User: The target is large ribosomal subunit protein uL22 from Planctomycetota.

Target sequence: MAKVRASHRFARISPTKVREFTKLVKGMTASDGLDQLRFMHNRGAKMLEKVLKSAVANAEDRGARNTGSLVIEEAFVDMGPKFKRVRPRGRGRADMIEKKFSHIHVALDAPEIS

Starting binder: SELEENIEMFTSLITDIIDVFQDIIETLERGDSEENRAEILDNFEDIADLMETAADVFEVIVELYEELAQ

This is the structural model for those sequences.
Amino acid sequence: MAKVRASHRFARISPTKVREFTKLVKGMTASDGLDQLRFMHNRGAKMLEKVLKSAVANAEDRGARNTGSLVIEEAFVDMGPKFKRVRPRGRGRADMIEKKFSHIHVALDAPEIS
Amino acid sequence: SELEENIEMFTSLITDIIDVFQDIIETLERGDSEENRAEILDNFEDIADLMETAADVFEVIVELYEELAQ
Repeated sequence: MAKVRASHRFARISPTKVREFTKLVKGMTASDGLDQLRFMHNRGAKMLEKVLKSAVANAEDRGARNTGSLVIEEAFVDMGPKFKRVRPRGRGRADMIEKKFSHIHVALDAPEIS
Repeated sequence: SELEENIEMFTSLITDIIDVFQDIIETLERGDSEENRAEILDNFEDIADLMETAADVFEVIVELYEELAQ
């Protein structure tokens, strides 16, 4: 069973904002998943759409045909690093800046390739 | 290493900025409308946040490299 993967490591988005879209598209065909994500005006959906397109392109590069019919076997988000930085505000005060990163993963089931 | 991780974070931020600019270009190609102008302004806000984060990560990269060069 060949799986074709793509990922977006260190995506600047919190995992919870992408996870609902990974759950939505898991088990769909690539074509159905792309159709669902295309019309969602949401950064999490756009990021996942890009990763899914990359997985399809990777499958095509490895010789898969009819790639829109490949099943999205895996779609998930790992928590990446939390970027933390303290910024001085003056008068002995400081702000804590915290930005969350994610690793977004997709795998297509492509049984017809080696 | 911590340095390599921050470089990857920076690279990913730059890629995200480019992607949002490409979205802006596509929106401009659809023509001028109130809806399209609002979408572009939202995208500019995203770019500003990404650029601020990228600048912060870059400062950490420089600090980490200066520690290694001692």

Model: All structures and binding effects here are model predictions, so experiments might show something different.

User: What do M9W, T53E and D56E do to the starting binder?

Model: Binder M9, on helix 1, rests against target F10, P81, F83 and F101. On helix 2, T53 contacts target R12 and K99, and D56 contacts target F83, R85 and R87. The mutant is computed to be strongly unfavorable, so the starting binder remains the reference. No reliable binding pose emerges. Tryptophan may overfill the hydrophobic patch, though its effect is not isolated.

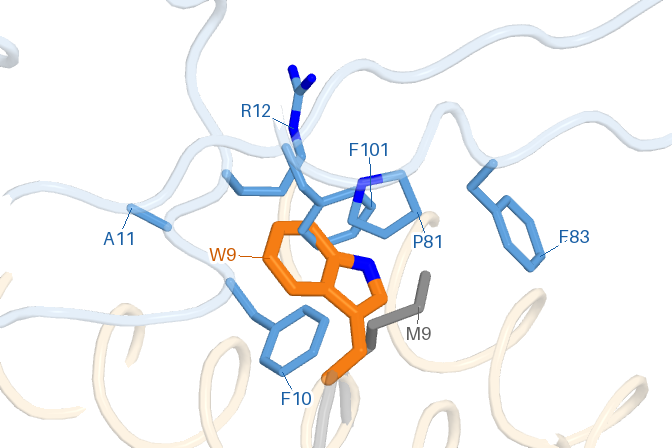
M9W is overlaid on the reference pose, with the old side chain gray, the new one orange and target residues, including F10, F83 and F101, blue. Here and below, any dashes link polar atoms that lie close in one sampled model; the description keeps to bonds found in a majority of the models.

User: What about M9W with T53V?

Model: Besides replacing the same methionine, this removes the binder hydroxyl that hydrogen-bonds to target K99. The pair is also computed to be very unfavorable, with no dependable placement. Suspicion falls on the shared tryptophan, but both mutants also give up the threonine.

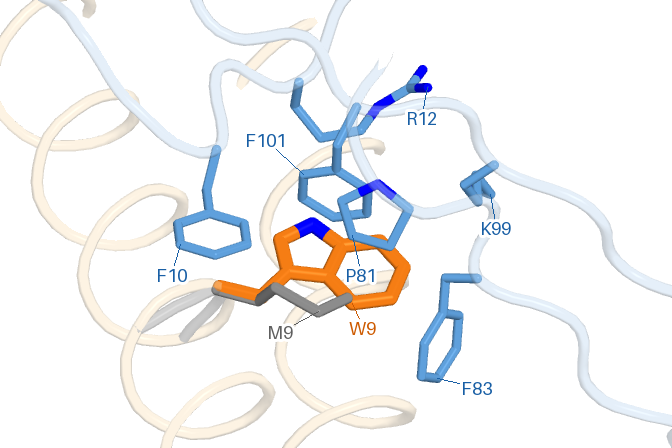
M9W is superimposed on the reference pose near target F10, F83, K99 and F101.

User: And E8I with M9Q?

Model: Binder E8 forms a salt bridge with target R9 and, like M9, touches target F10. This combination is computed to be highly unfavorable. Its binding geometry is uncertain, perhaps because polar glutamine suits the aromatic patch less well than methionine.

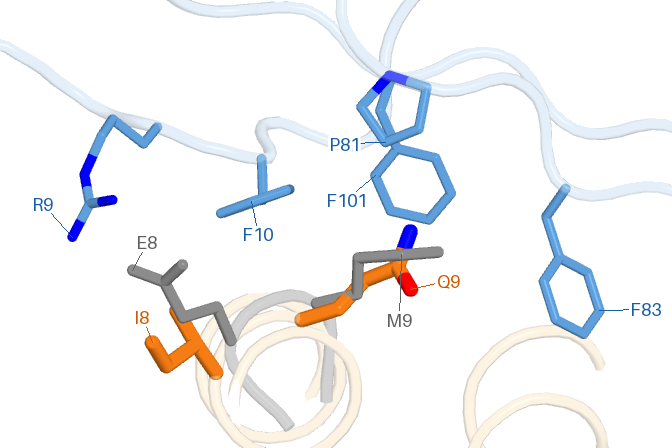
M9Q and E8I appear with target R9, F10, P81, F83 and F101.

User: How do D16E and D42E fare?

Model: D16, on binder helix 1, hydrogen-bonds to target H8, while D42 on helix 2 has no lasting target contact. The mutant is computed to be favorable and becomes the reference. E16 lies against target H8, R12 and M47, hydrogen-bonds to the R12 backbone and pairs with target R43, although binder S12 loses its bond to the target R9 backbone. The extra reach at position 16 probably helps, but a contribution from D42E cannot be excluded.

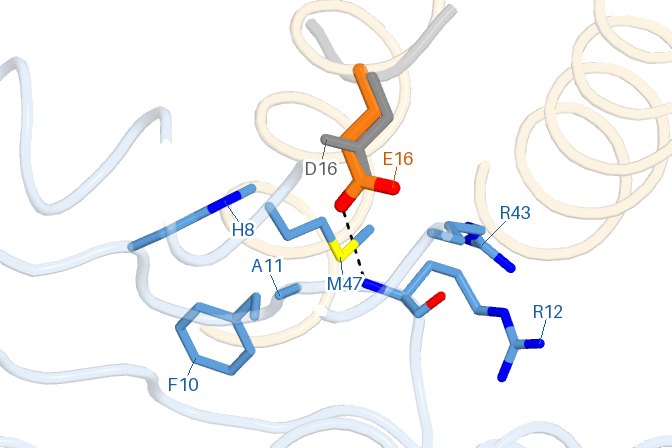
D16E is shown among target H8, R12, R43 and M47.

User: What happens with E5P and N6E?

Model: Early in binder helix 1, E5 leans on target F10 and P81, and N6 only grazes target F83. The result is computed to be strongly unfavorable, with no convincing pose. Proline may distort the helix or spoil the local packing.

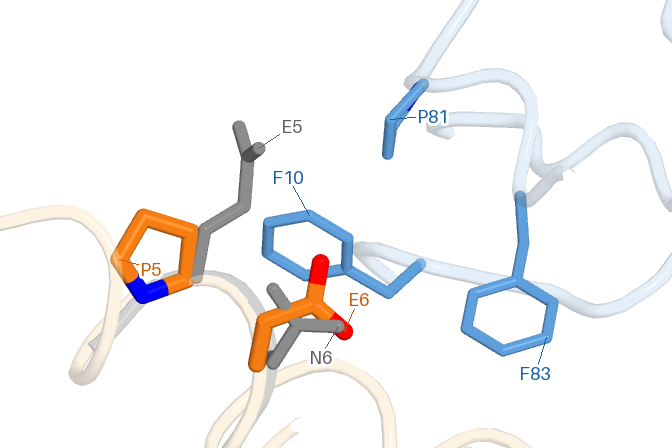
E5P and N6E are laid over the reference pose beside target F10, P81 and F83.

User: What about L50F and F58Y?

Model: Both sit on binder helix 2, where L50 touches target R12 and F58 makes no consistent target contact. Together they are computed to be favorable, and both enter the reference. F50 still meets target R12. Binder E16 gains a hydrogen bond to target H8, while target R43 exchanges binder E16 for D23 and N43, and D23 leaves target K46. An aromatic ring against arginine is a plausible benefit, though neither mutation is tested alone.

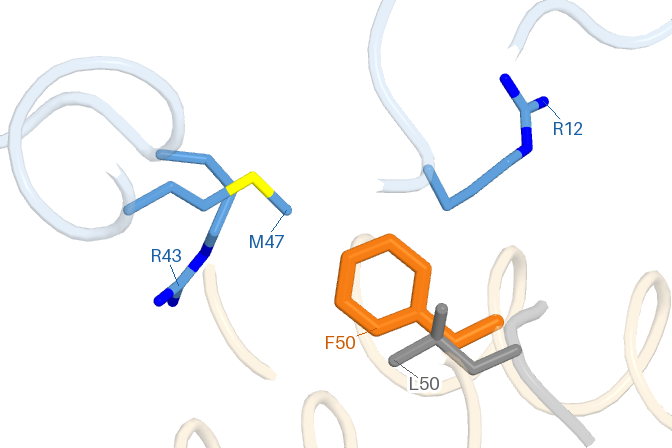
L50F is drawn with target R12, R43 and M47.

User: And S12V with D56Y?

Model: Binder S12, on helix 1, hydrogen-bonds to target H8 and the F10 backbone. Binder D56 touches target F83 and forms salt bridges with R85 and R87. This mutant is computed to be unfavorable. V12 packs against target F10 and Y56 against target F83 and R85, but those polar bonds vanish, as does binder E16's bond to the target R12 backbone. Packing apparently fails to compensate.

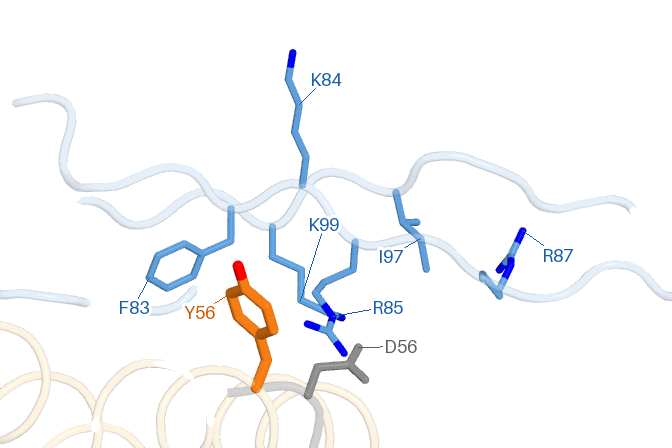
D56Y appears beside target F83, R85 and R87.

User: What comes of E8D, V57W and V60I?

Model: Binder E8 pairs with target R9, and both helix 2 valines rest on target F83. The trio is computed to be very unfavorable and cannot be placed reliably. Larger side chains may crowd that phenylalanine.

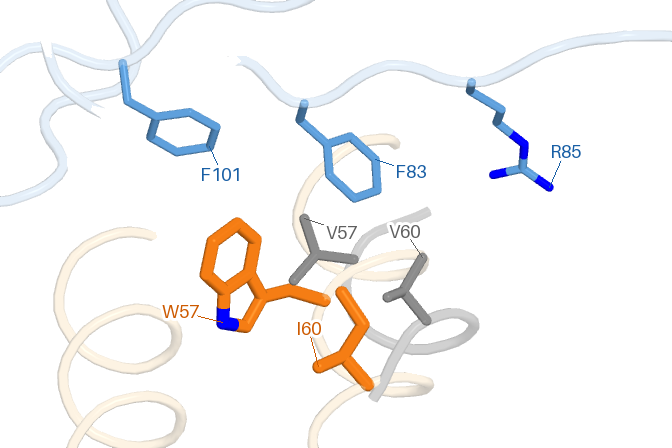
V57W and V60I are shown with target F83, R85 and F101.

User: How about D23S and D49Q?

Model: D23, on binder helix 1, forms a salt bridge with target R43, and D49, on helix 2, does so with target R12 and K99. Replacing both is computed to be highly unfavorable, leaving the pose unresolved. This basic surface probably needs the opposing charge that serine and glutamine lack.

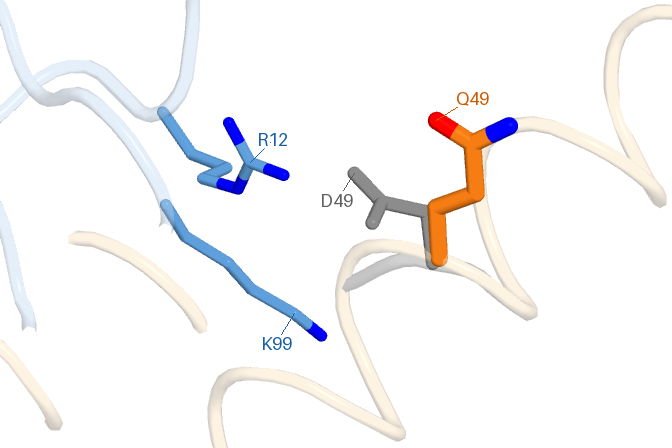
D49Q is overlaid on the reference pose near target R12 and K99.

User: What do E8T and E63Q do?

Model: Binder E8 contacts target R9 and F10, while E63, late in helix 2, has no stable partner in this reference. The mutant is computed to be strongly unfavorable. T8 still touches target F10 but loses the salt bridge, and Q63 stays unengaged. These modest contact changes do not explain so large an effect.

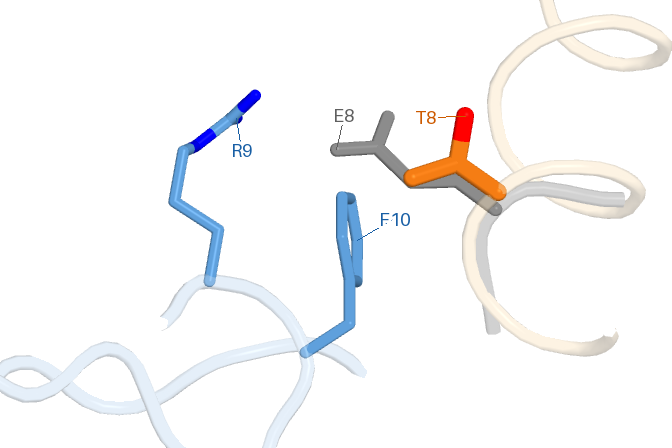
E8T is pictured with target R9 and F10.

User: And D19N with D46Y?

Model: Binder D19, on helix 1, pairs with target K50, and D46, on helix 2, with target R43. The change is computed to be very unfavorable, with no trustworthy pose. Lost negative charge, tyrosine's bulk or both could be responsible.

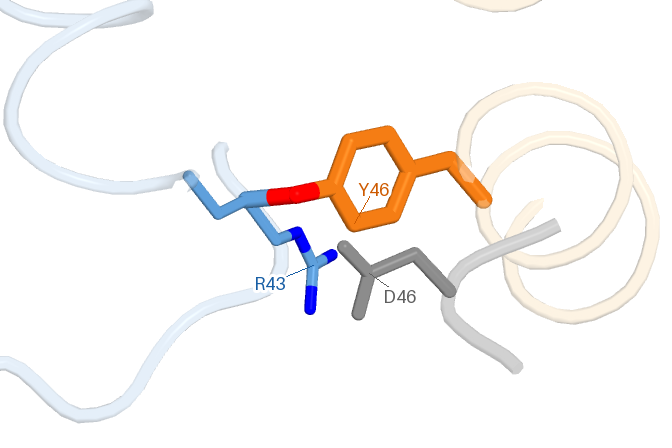
D46Y is shown next to target R43.

User: What about M9V, D49I and E59Y?

Model: Here binder M9 touches target F10 and F101, D49 bridges target R12 and K99, and E59 on helix 2 pairs with target R85. These mutations are computed to be highly unfavorable. No clear arrangement emerges, possibly because valine falls short of the aromatic patch while the other substitutions remove attracting charges.

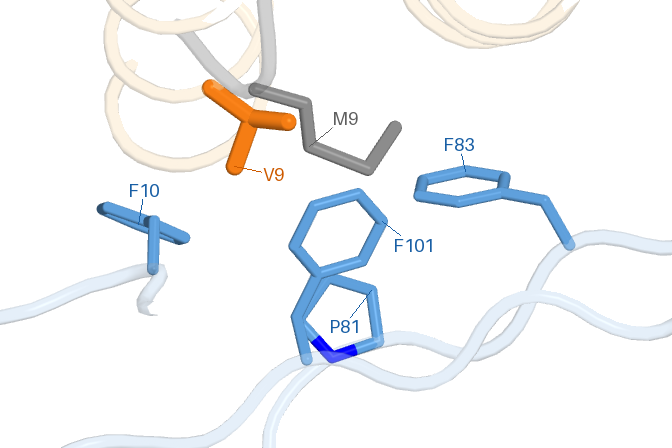
M9V appears among target F10, P81, F83 and F101.

User: How do E52D, T53Y and D56W turn out?

Model: On binder helix 2, E52 and T53 bond to target K99, T53 also touches target F101, and D56 meets target F83, R85 and R87. The set is computed to be strongly unfavorable and has no settled pose. Large rings a helical turn apart may not fit against these target strands.

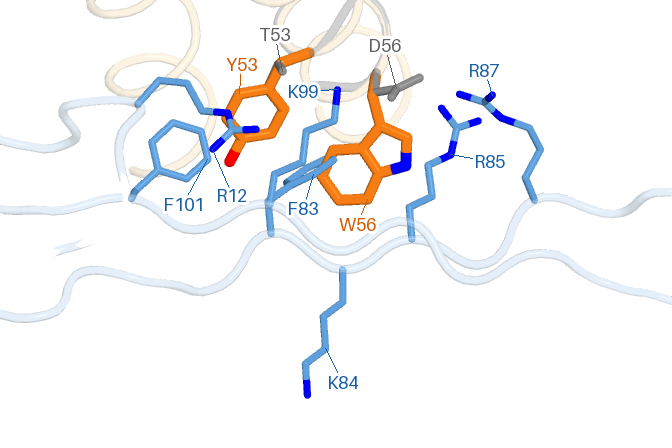
T53Y and D56W are superimposed on the reference pose near target F83, R85, K99 and F101.

User: What happens with E16K and N43Y?

Model: Binder E16 hydrogen-bonds to target H8 and the R12 backbone, and binder N43, on helix 2, to target R43. This pair is computed to be very unfavorable, and its placement is uncertain. Lysine cannot accept glutamate's hydrogen bonds and is probably repelled by nearby arginines, though the tyrosine may also matter.

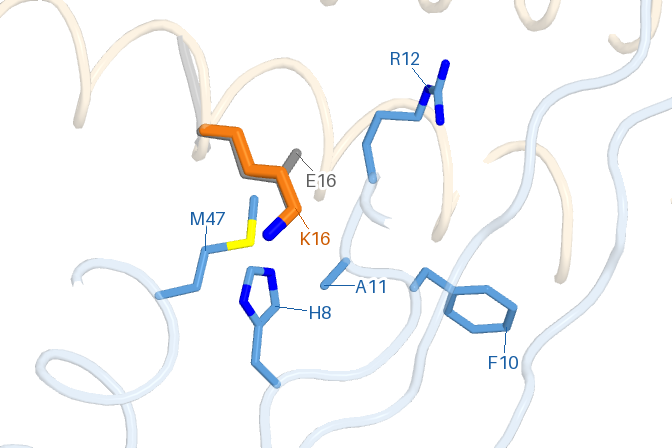
E16K is laid onto the reference pose beside target H8, R12 and M47.

User: And N43E with V57L?

Model: Binder N43 bonds to target R43, and V57 sits against target F83. The mutant is computed to be unfavorable. E43 forms a salt bridge with target R43, binder E39 gains one with target K46, and L57 keeps its partner, but binder T53 stops packing against target K99. Leucine may nudge helix 2 out of position, outweighing the added charge pairing.

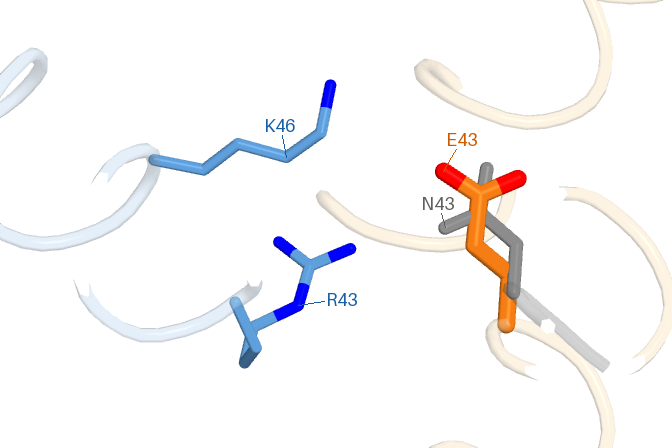
Binder N43E is drawn with target R43 and K46.

User: What do E8S, V20A and I25E do?

Model: All lie on binder helix 1. E8 contacts target R9 and F10, V20 touches target R43, and I25 has no persistent target contact. The combination is computed to be favorable and becomes the reference. S8 retains only the contact with target F10, and neither A20 nor E25 engages the target steadily. Binder D23 switches from target R43 to K50, which loses its salt bridge to binder D19, while binder N43 and D46 pick up target K46. A smaller residue at 20 might permit this rearrangement, but the mutations' effects cannot be separated.

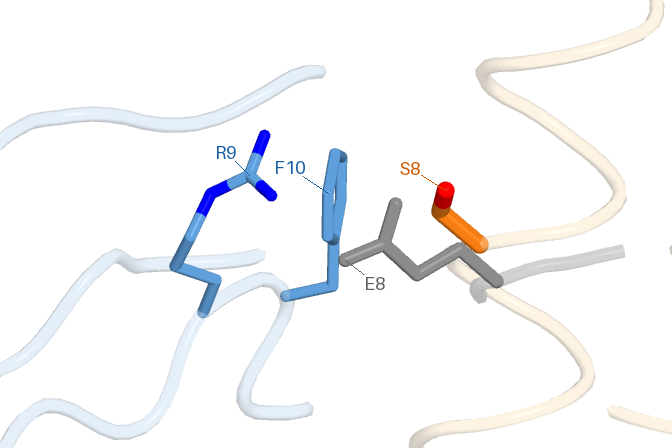
E8S is shown beside target R9 and F10.

User: How about E16G and E52H?

Model: Binder E16 contacts target H8, M47 and the R12 backbone, while E52 pairs with target K99. Their replacement is computed to be highly unfavorable, with no reliable pose. Glycine removes the side chain and may loosen the helix, and histidine is probably a poor partner for lysine.

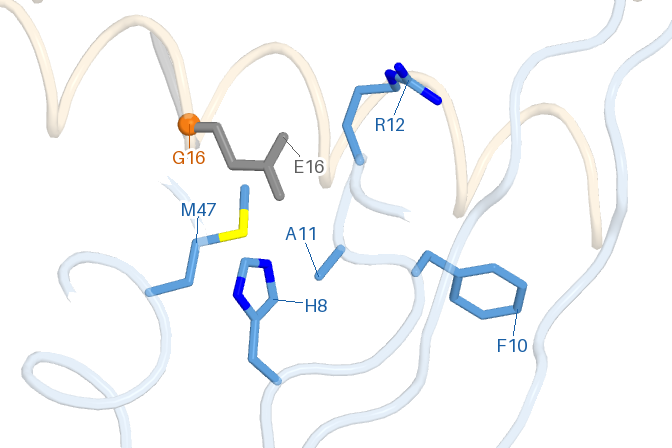
E16G is overlaid on the reference pose near target H8, R12 and M47.

User: And E16F, Q22E and F44L?

Model: Binder E16 bonds to target H8 and the R12 backbone, whereas Q22 on helix 1 and F44 on helix 2 lack regular target contacts. This mutant is computed to be strongly unfavorable and has no well-defined placement. Phenylalanine's inability to make those hydrogen bonds is a likely cause, although F44L could also disturb the binder's own packing.

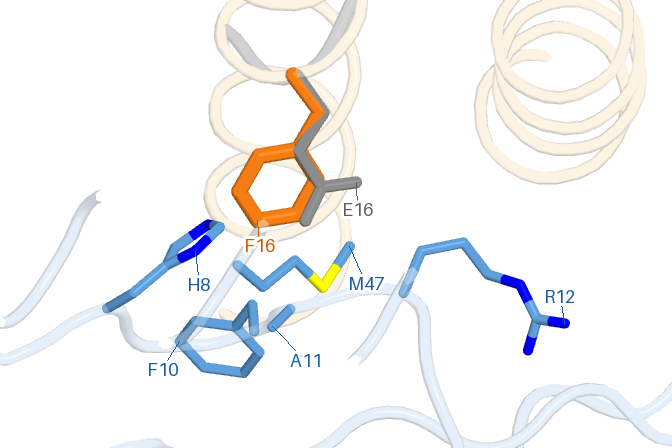
E16F is superimposed on the reference pose with target H8, F10, R12 and M47.

User: Which design is best overall?

Model: It is the reference carrying E8S, D16E, V20A, I25E, D42E, L50F and F58Y. It is computed to be far more favorable than the start, with a confidently predicted interface.

Final binder: SELEENISMFTSLITEIIDAFQDIEETLERGDSEENRAEILENFEDIADFMETAADVYEVIVELYEELAQ

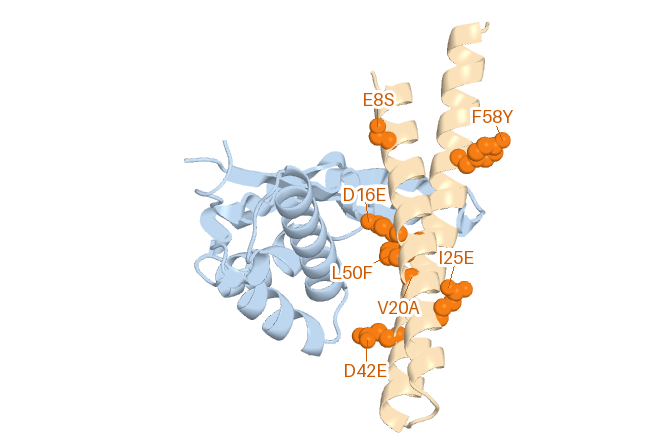
The whole final complex shows the target in pale blue, the binder in pale orange and the side chains that differ from the start as orange spheres.

User: What does this target want from a binder?

Model: The predictions favor closely fitted hydrophobic packing alongside acidic side chains, though every mutant combines mutations, so individual preferences are inferred. On binder helix 1, flexible, nonpolar M9 fits target F10, P81, F83 and F101, flanked by binder E5 and L13. A small hydroxyl at binder position 12 and a glutamate at 16 hydrogen-bond to target H8 and the neighboring strand backbone. Binder position 8 can do without its salt bridge, at least as serine in the final combination.

On helix 2, the predictions favor aromatic F50 against target R12, R43 and M47, compact T53 bonded to target K99, and modestly sized D56, V57 and V60 around target F83. The binder's acidic D23, D46, D49 and E52 complement target R12, R43, K46, K50 and K99.

The predictions argue against replacing binder M9 or E16, putting bulky rings at 53, 56 or 57, introducing proline at 5, and neutralizing the acids that face that basic cluster. Extra salt bridges alone do not ensure better predicted binding.